User: The target is a DUF982 domain-containing protein from Ancylobacter: MSESFWDACFDRPLPTREGRNLRTLRDAYEFIRERCAYPGHPLAAATLGALRLAAQSGGSPDAKRAQERAARLMRINRWGRN

The starting antibody Fv is: VH: EVQLVESGGGLVQPGKSLKLSCEASGFTFSRYSMHWVRQAPGRGLESVAYIHRDGSVKKYADAVKGRFTVSRDNAKNLLFLQMNILKSEDTAMYYCARDRGTGLYWGQGTMVTVSS VL: DIQMTQSPSSLPASLGDRVTINCQASQDIYNRVNWYQQKPGKAPKLLIYYADNLADGVPSRFSGSGSGRDSSFTISSLESEDIGSYYCQQDFTAFVTFGPGTKLEIK

A model of the two together, with the target as the first chain:
């Protein structure tokens, strides 16, 4: 298992309902896994996949796509502060 | 070289307490969420506890909720498992494991035996 | 918690055999399954992650697949060093869970 670009930052932090900010790919990845206690959603699985792909590639377009998916997932599940 | 070294196991009577430690080296400990996983003799693997890399989220197996507490000291590269009100069914090898998001990297374990 | 089941529980096989172990989750875990080998007296070792990715240094005779609730692990040609126990593990949630294990023995 290689170290990757997990600490790459989003262009804007994703604020959570609890007041934490998800700043990196790793932050979002762990946050989503910590909250997926109930039935797997295709969007949750797709978002985790996008975050891992971005962490492997280190590319800005991949990170931005992953950020957009994470933000949408957070809105749908009401995990975010807006 | 990535190393996880568990310690603090031993023989303890039911109802007593024991605190396990795991010392991490060879990687930036504070970047990784961590797990405790146990294995009773001759049995399978059972997750016991999860702790977020900054300690802000903790999760436990139902069998240990209210009795076990996971914690970490990122300045000292230490992961802990405080085990209270120990029962004979807690007898197991206890492994510290690093969560890389793509599977676990395991320590070698420390044995806990709960017997009267 | 996501419950994992695994079959068979014990698997006697001959050298050179193709060996398959199956795993099932209590809910959809997509491709979020890992496989570990545990040799007697040793800590588990990661073999496969995300259903079908080989971990570094793992021989190509090991492979995996999985989607939805179902996953499988295959050794294409069993070698004597493959003796041990094999565990599937879901990593869809942060509180990971394991299958009960399959003990692989050379008959």
């Amino acid at each position: 298992m290689s170290e990757s670009f997990w600490d790459a930052c989003f262009d804007r932090p994703l604020p959570t309902r609890e007041g934490r900010n998800l700043r990196t790919l790793r932050d979002a990845y762990e946050f989503i896994r910590e909250r997926c206690a109930y039935p797997g959603h295709p969007l949750a699985a797709a978002t985790l996949g996008a975050l891992r792909l971005a962490a492997q590639s280190g590319g800005s377009p991949d990170a931005k796509r992953a950020q957009e998916r994470a933000a949408r997932l957070m809105r749908i599940n009401r995990w975010g502060r807006n | 070289e990535v190393q996880l070294v568990e310690s603090g196991g031993g023989l303890v009577q039911p109802g007593k307490s024991l605190k396990l430690s795991c010392e991490a080296s060879g990687f930036t400990f504070s970047r990784y969420s961590m797990h405790w996983v146990r294995q009773a003799p001759g049995r399978g693997l059972e997750s016991v506890a999860y702790i977020h890399r900054d300690g802000s989220v903790k999760k436990y197996a139902d069998a240990v909720k209210g009795r076990f507490t996971v914690s970490r000291d990122n300045a000292k590269n230490l992961l802990f498992l405080q085990m209270n009100i120990l029962k004979s069914e807690d007898t197991a090898m206890y492994y510290c494991a690093r969560d890389r998001g793509t599977g676990l990297y395991w320590g070698q374990g420390t044995m806990v035996t709960v017997s009267s | 918690d996501i419950q994992m089941t695994q079959s068979p529980s014990s698997l006697p096989a001959s050298l050179g055999d193709r060996v398959t172990i199956n795993c099932q989750a209590s809910q959809d875990i997509y491709n979020r399954v890992n496989w570990y080998q545990q040799k007697p007296g040793k800590a588990p070792k990661l073999l496969i992650y995300y259903a079908d990715n080989l971990a570094d240094g793992v021989p190509s005779r090991f492979s995996g697949s999985g989607s939805g609730r179902d996953s499988s692990f295959t050794i294409s040609s069993l070698e004597s060093e493959d003796i041990g126990s094999y565990y599937c593990q879901q990593d869809f949630t942060a509180f990971v869970t394991f299958g009960p294990g399959t003990k692989l023995e050379i008959k």

Where do they meet?

Expert: On a largely helical site. The heavy chain faces a charged patch around target R26, E30, R33 and E34, while the light chain reaches target P42, A45 and L48. Numbering is sequential along each chain. Every structure and every gain, loss or neutral effect here is computed, not measured.

User: What does heavy-chain R100H do?

Expert: It scores level with the start, which remains the running best. In CDR-H3, arginine forms a salt bridge with target E3 and hydrogen-bonds to the target M1 backbone. Histidine instead packs against and hydrogen-bonds to that glutamate, while heavy-chain D54 gains a salt bridge with target R20, perhaps compensating.

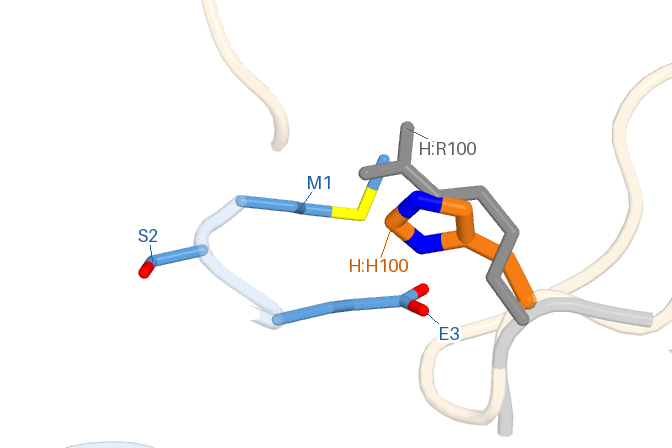
Heavy-chain R100H is shown with the old side chain gray, the new one orange and target M1, S2 and E3 blue. These views use one predicted model apiece and draw its polar contacts as dashes; some don't hold up in repeat predictions, and the text doesn't count them.

User: And light-chain D28Y?

Expert: It is a much poorer predicted binder. The CDR-L1 aspartate only grazes target G40, yet the variant has no reliable placement. The contacts don't explain this loss.

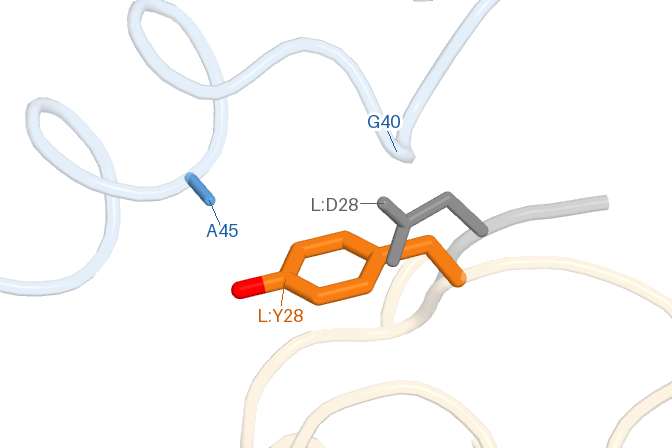
Light-chain D28Y appears with target G40 and A45.

User: What about heavy-chain D99E?

Expert: The predicted effect is strongly negative. This CDR-H3 aspartate forms a salt bridge with target R33. Glutamate keeps the charge but leaves the pose uncertain, suggesting that its extra length fits badly.

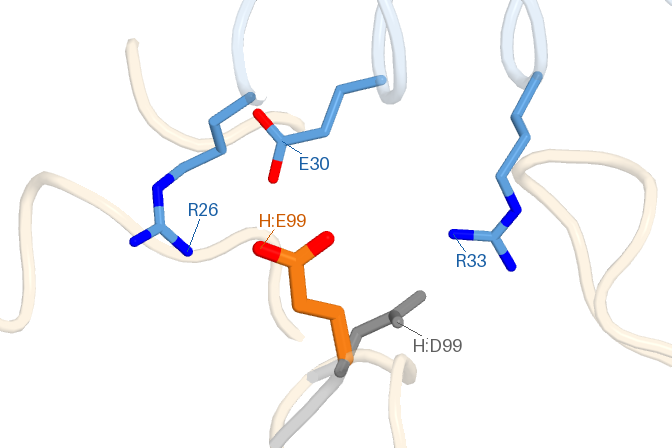
Heavy-chain D99E is overlaid on the earlier pose near target R26, E30 and R33.

User: How does heavy-chain R31I/S56R fare?

Expert: It scores far below the running best, without a dependable pose. Isoleucine cannot keep the CDR-H1 arginine's salt bridge with target D7, and the CDR-H2 change puts positive charge where serine brushes target R20. Either could be responsible.

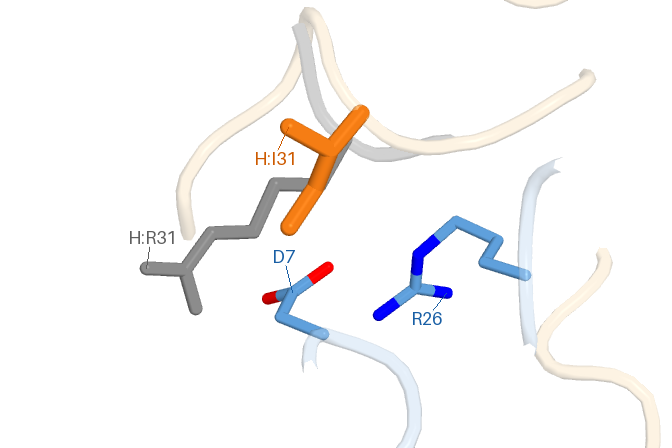
Heavy-chain R31I is drawn with target D7 and R26.

User: And light-chain Y30E/R32Y?

Expert: This step is predicted to destabilize the complex greatly. In CDR-L1, the original tyrosine lies against target G40, H41, P42 and A45, and the arginine hydrogen-bonds to target Y29. Glutamate may suit the tyrosine's patch poorly, but the pose is unresolved and neither change is isolated.

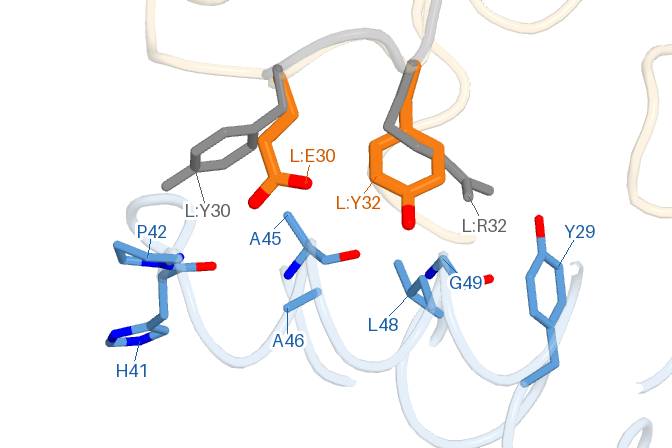
Light-chain Y30E/R32Y is laid onto the earlier pose beside target Y29, P42, A45 and L48.

User: What happens with light-chain D91W?

Expert: It scores far below the start. The CDR-L3 aspartate hydrogen-bonds through its backbone to target R33. Tryptophan gives no trustworthy pose, possibly because its bulk displaces the loop.

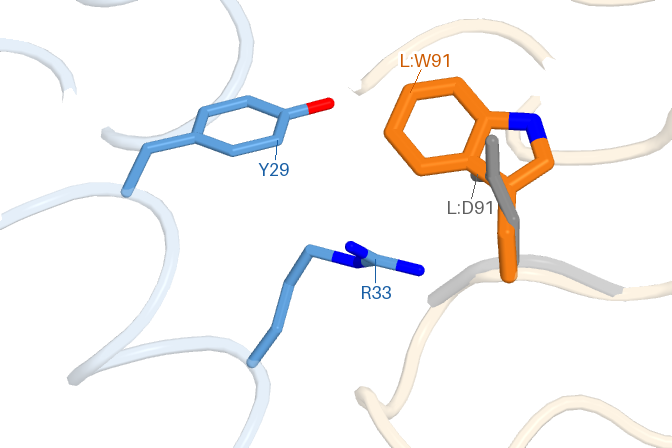
Light-chain D91W is superimposed on the earlier pose with target Y29 and R33.

User: And light-chain A94N?

Expert: The predicted effect is sharply negative. This CDR-L3 alanine nestles against target R33 and E34, sharing a backbone hydrogen bond with the former. The variant cannot be placed confidently, and asparagine may be too large for so close an approach.

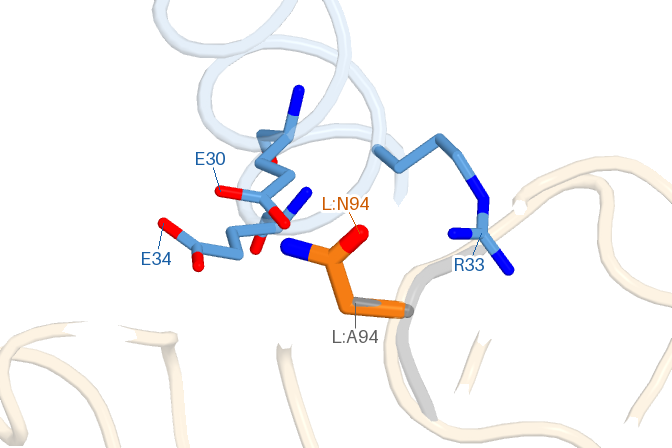
Light-chain A94N is overlaid on the earlier pose near target E30, R33 and E34.

User: What about heavy-chain Y32L/light-chain Y30W?

Expert: The pair makes a far poorer predicted binder, with an uncertain pose. The heavy-chain tyrosine, in CDR-H1, only skims target E3 and R26. The light-chain one hydrogen-bonds to the target G40 backbone, which tryptophan may not reproduce, though either change could matter.

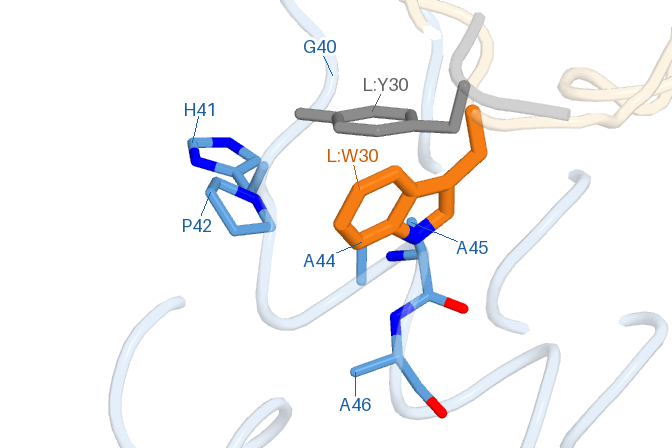
Light-chain Y30W is laid onto the earlier pose beside target G40, H41, P42 and A45.

User: How does heavy-chain Y50K do?

Expert: It is predicted to destabilize the complex severely. The CDR-H2 tyrosine both packs against and hydrogen-bonds to target E34. Lysine offers a complementary charge but finds no convincing pose, so charge alone seems insufficient.

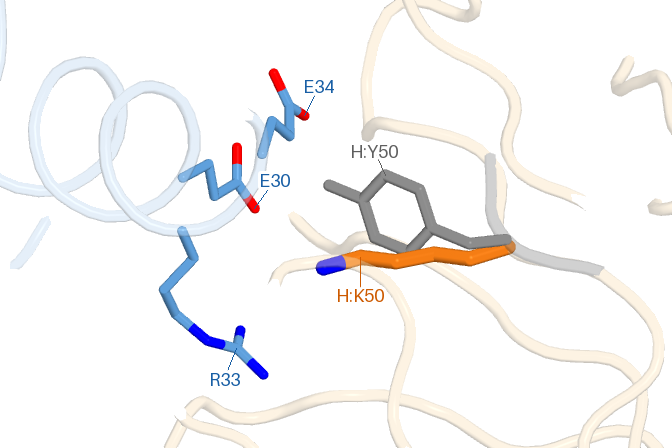
Heavy-chain Y50K is superimposed on the earlier pose with target E30, R33 and E34.

User: And heavy-chain R31D/D99Y?

Expert: It scores far below the running best, and its placement is unclear. The first change puts a like charge near target D7, and the second removes the acidic partner of target R33. Both lost salt bridges may contribute.

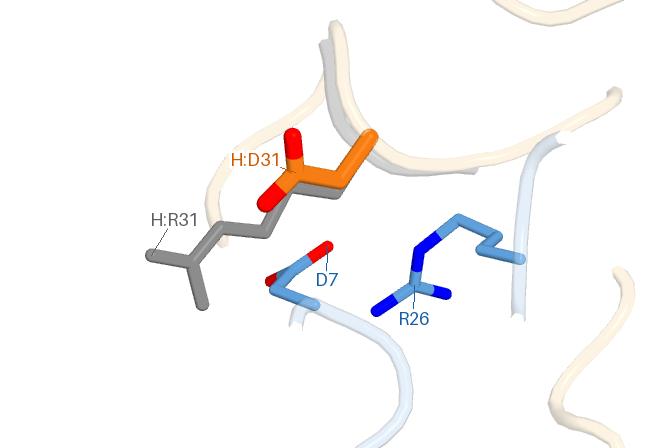
Heavy-chain R31D is overlaid on the earlier pose near target D7 and R26.

User: What does heavy-chain Y50F do?

Expert: The predicted effect is strongly negative, with no reliable pose. Phenylalanine keeps the ring but lacks the hydroxyl for bonding to target E34. Together with the lysine result, this suggests the position needs a hydrogen-bond donor held just where tyrosine holds it.

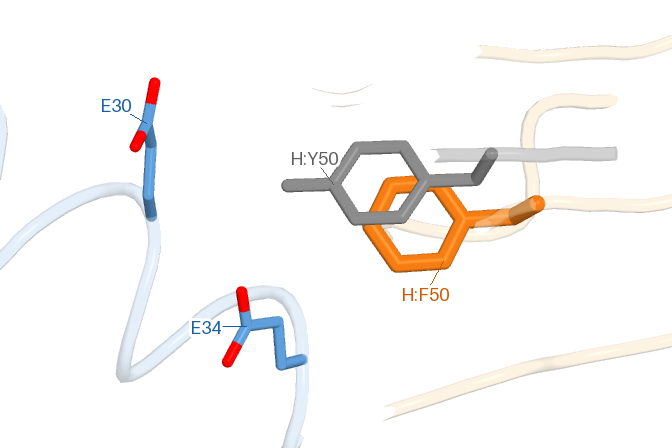
Heavy-chain Y50F appears with target E30 and E34.

User: And light-chain F92Y?

Expert: It is a much poorer predicted binder, so the start is still the running best. The CDR-L3 phenylalanine rests against target C36, G40 and A45. An added hydroxyl may be hard to bury there, though the variant's pose is too uncertain to tell.

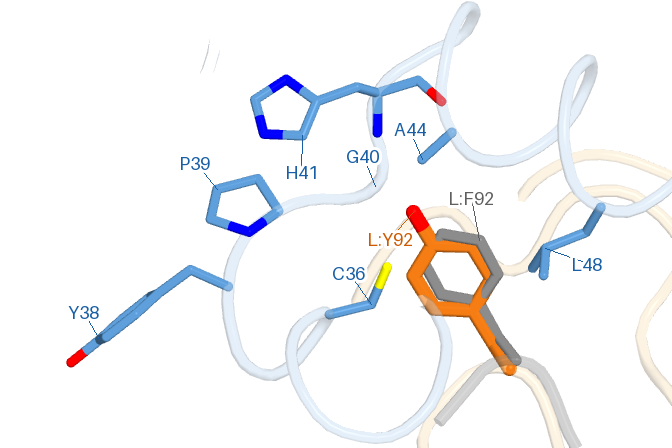
Light-chain F92Y is laid onto the earlier pose beside target C36, G40, A44 and L48.

User: What about heavy-chain G101F?

Expert: It scores far above the start and becomes the running best. The CDR-H3 glycine offers only a backbone hydrogen bond to target Y29. Phenylalanine packs among target W6, R26, Y29 and E30, plausibly filling a hollow lined by aromatic rings and the hydrocarbon stems of charged residues. Light-chain D91 also gains a salt bridge with target R33, while heavy-chain R31 loses packing against target D7 and nears the like-charged target R26.

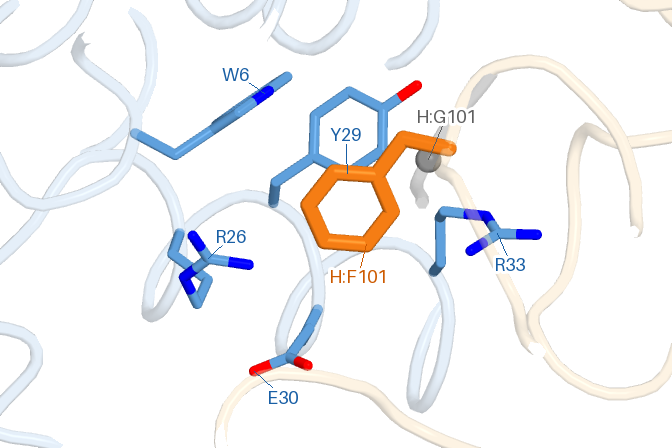
Heavy-chain G101F is shown among target W6, R26, Y29, E30 and R33.

User: From there, what does heavy-chain F101E do?

Expert: It is predicted to destabilize the complex greatly, so phenylalanine stays. Glutamate still touches target W6 and Y29 and forms a salt bridge with target R26, but it sits close to target E30. Repulsion and the missing ring probably outweigh the new pairing. Heavy-chain R31 also loses its backbone hydrogen bond to target R26.

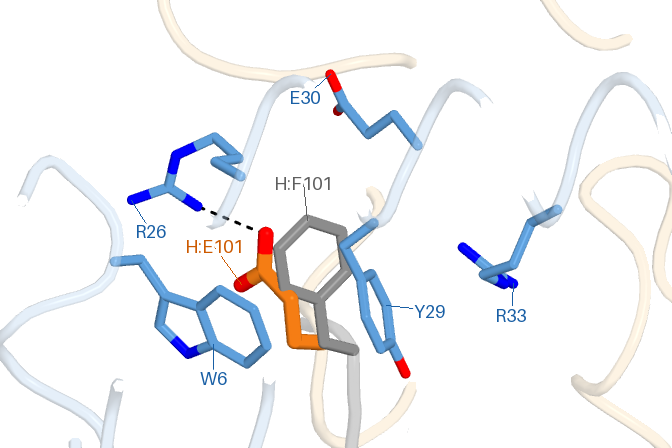
Heavy-chain F101E is drawn with target W6, R26, Y29 and E30.

User: And light-chain A94L?

Expert: It scores far below the running best, with no dependable pose in place of alanine's close fit against target R33 and E34. Polar asparagine and nonpolar leucine both fare badly, which points to size as the problem.

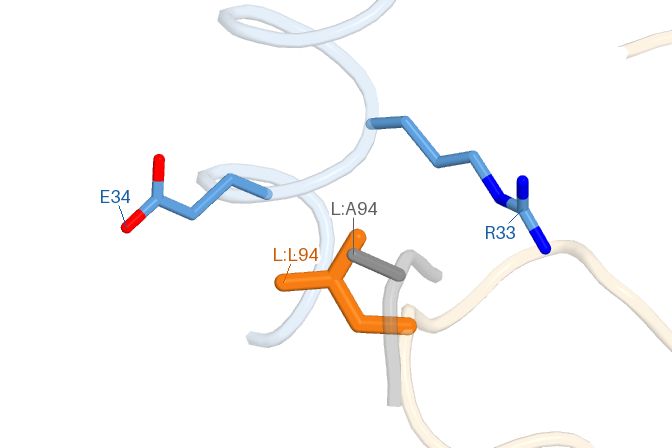
Light-chain A94L appears beside target R33 and E34.

User: How does heavy-chain H52S/R100L fare?

Expert: The predicted effect is positive, and both changes carry forward. In CDR-H2, histidine packs against target E30 and E34 and hydrogen-bonds to the latter, whereas serine hardly reaches them. At heavy-chain position 100, neither arginine nor leucine now holds a steady target contact. Heavy-chain R53 gains a backbone hydrogen bond to target E30, and light-chain R32 is no longer near the like-charged target R33. The loops may settle more comfortably, but neither change can be credited alone.

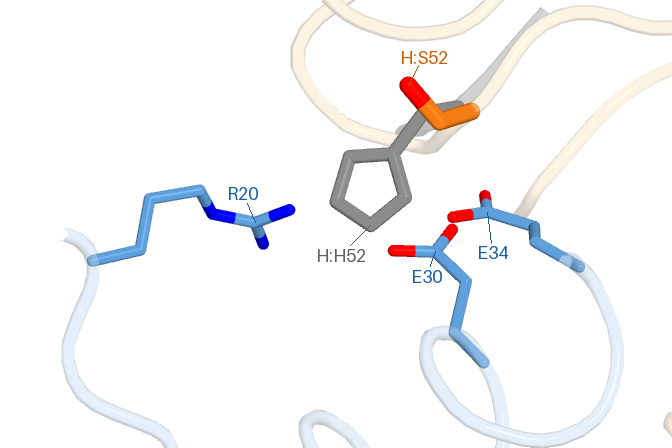
Heavy-chain H52S is shown with target R20, E30 and E34.

User: What about light-chain R32F?

Expert: It is a better predicted binder and becomes the running best. Arginine hydrogen-bonds to target Y29 and touches target L48. Phenylalanine covers target A45 and L48, a nonpolar surface that likely suits a ring better. Heavy-chain F101 adds packing against target R33 and a backbone hydrogen bond to target R52, although light-chain Y50 loses its hydrogen bond to target Y29 and light-chain D91 loses its salt bridge.

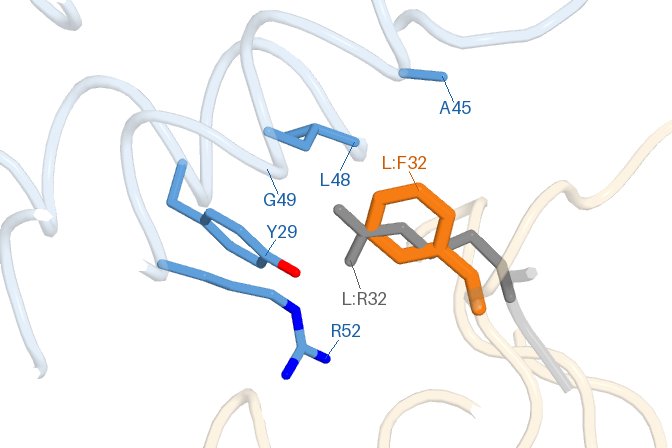
Light-chain R32F is drawn near target Y29, A45, L48 and R52.

User: And heavy-chain F101P?

Expert: It scores far below the running best. Proline keeps contact with target W6 and Y29 but gives up packing against target R26, E30 and R33, along with the backbone bond to target R52. Its small ring probably underfills the hollow and constrains the loop.

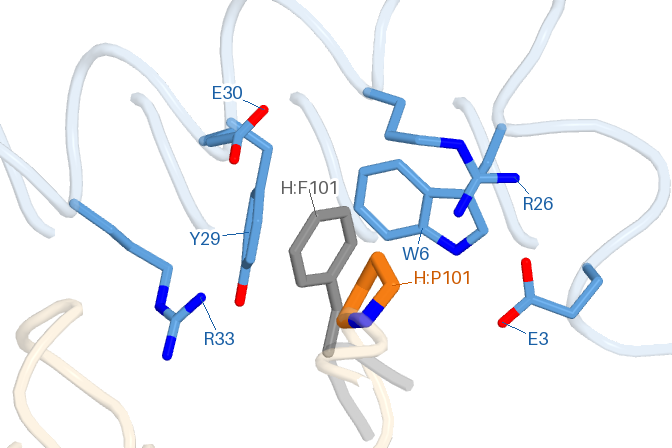
Heavy-chain F101P appears among target W6, R26, Y29, E30 and R33.

User: Which design is best overall?

Expert: The one combining heavy-chain H52S/R100L/G101F with light-chain R32F, a far better predicted binder than the start, with a confidently modelled interface: VH: EVQLVESGGGLVQPGKSLKLSCEASGFTFSRYSMHWVRQAPGRGLESVAYISRDGSVKKYADAVKGRFTVSRDNAKNLLFLQMNILKSEDTAMYYCARDLFTGLYWGQGTMVTVSS VL: DIQMTQSPSSLPASLGDRVTINCQASQDIYNFVNWYQQKPGKAPKLLIYYADNLADGVPSRFSGSGSGRDSSFTISSLESEDIGSYYCQQDFTAFVTFGPGTKLEIK

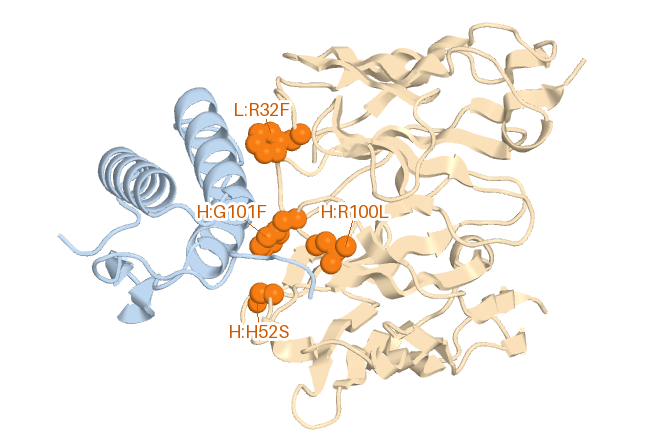
The whole complex shows the target in pale blue, the binder in pale orange and the changed side chains as orange spheres.

User: What does this target want from a binder?

Expert: The predictions favor aromatic packing beside precisely placed polar contacts. Phenylalanine suits heavy-chain position 101, against target W6 and Y29, and light-chain positions 32 and 92, against target A45 and L48, with light-chain Y30 alongside.

Across the charged patch, they favor heavy-chain D99 for target R33 and the heavy-chain Y50 hydroxyl for target E34. Heavy-chain R31 and R53 keep salt bridges with the target's acidic residues, though no step isolates their value. Light-chain position 94 appears to need a small side chain.

They disfavor glutamate or proline at heavy-chain position 101, added bulk at light-chain positions 28, 91 and 94, and even conservative swaps that lengthen heavy-chain D99, strip the hydroxyl from heavy-chain Y50 or add one to light-chain F92.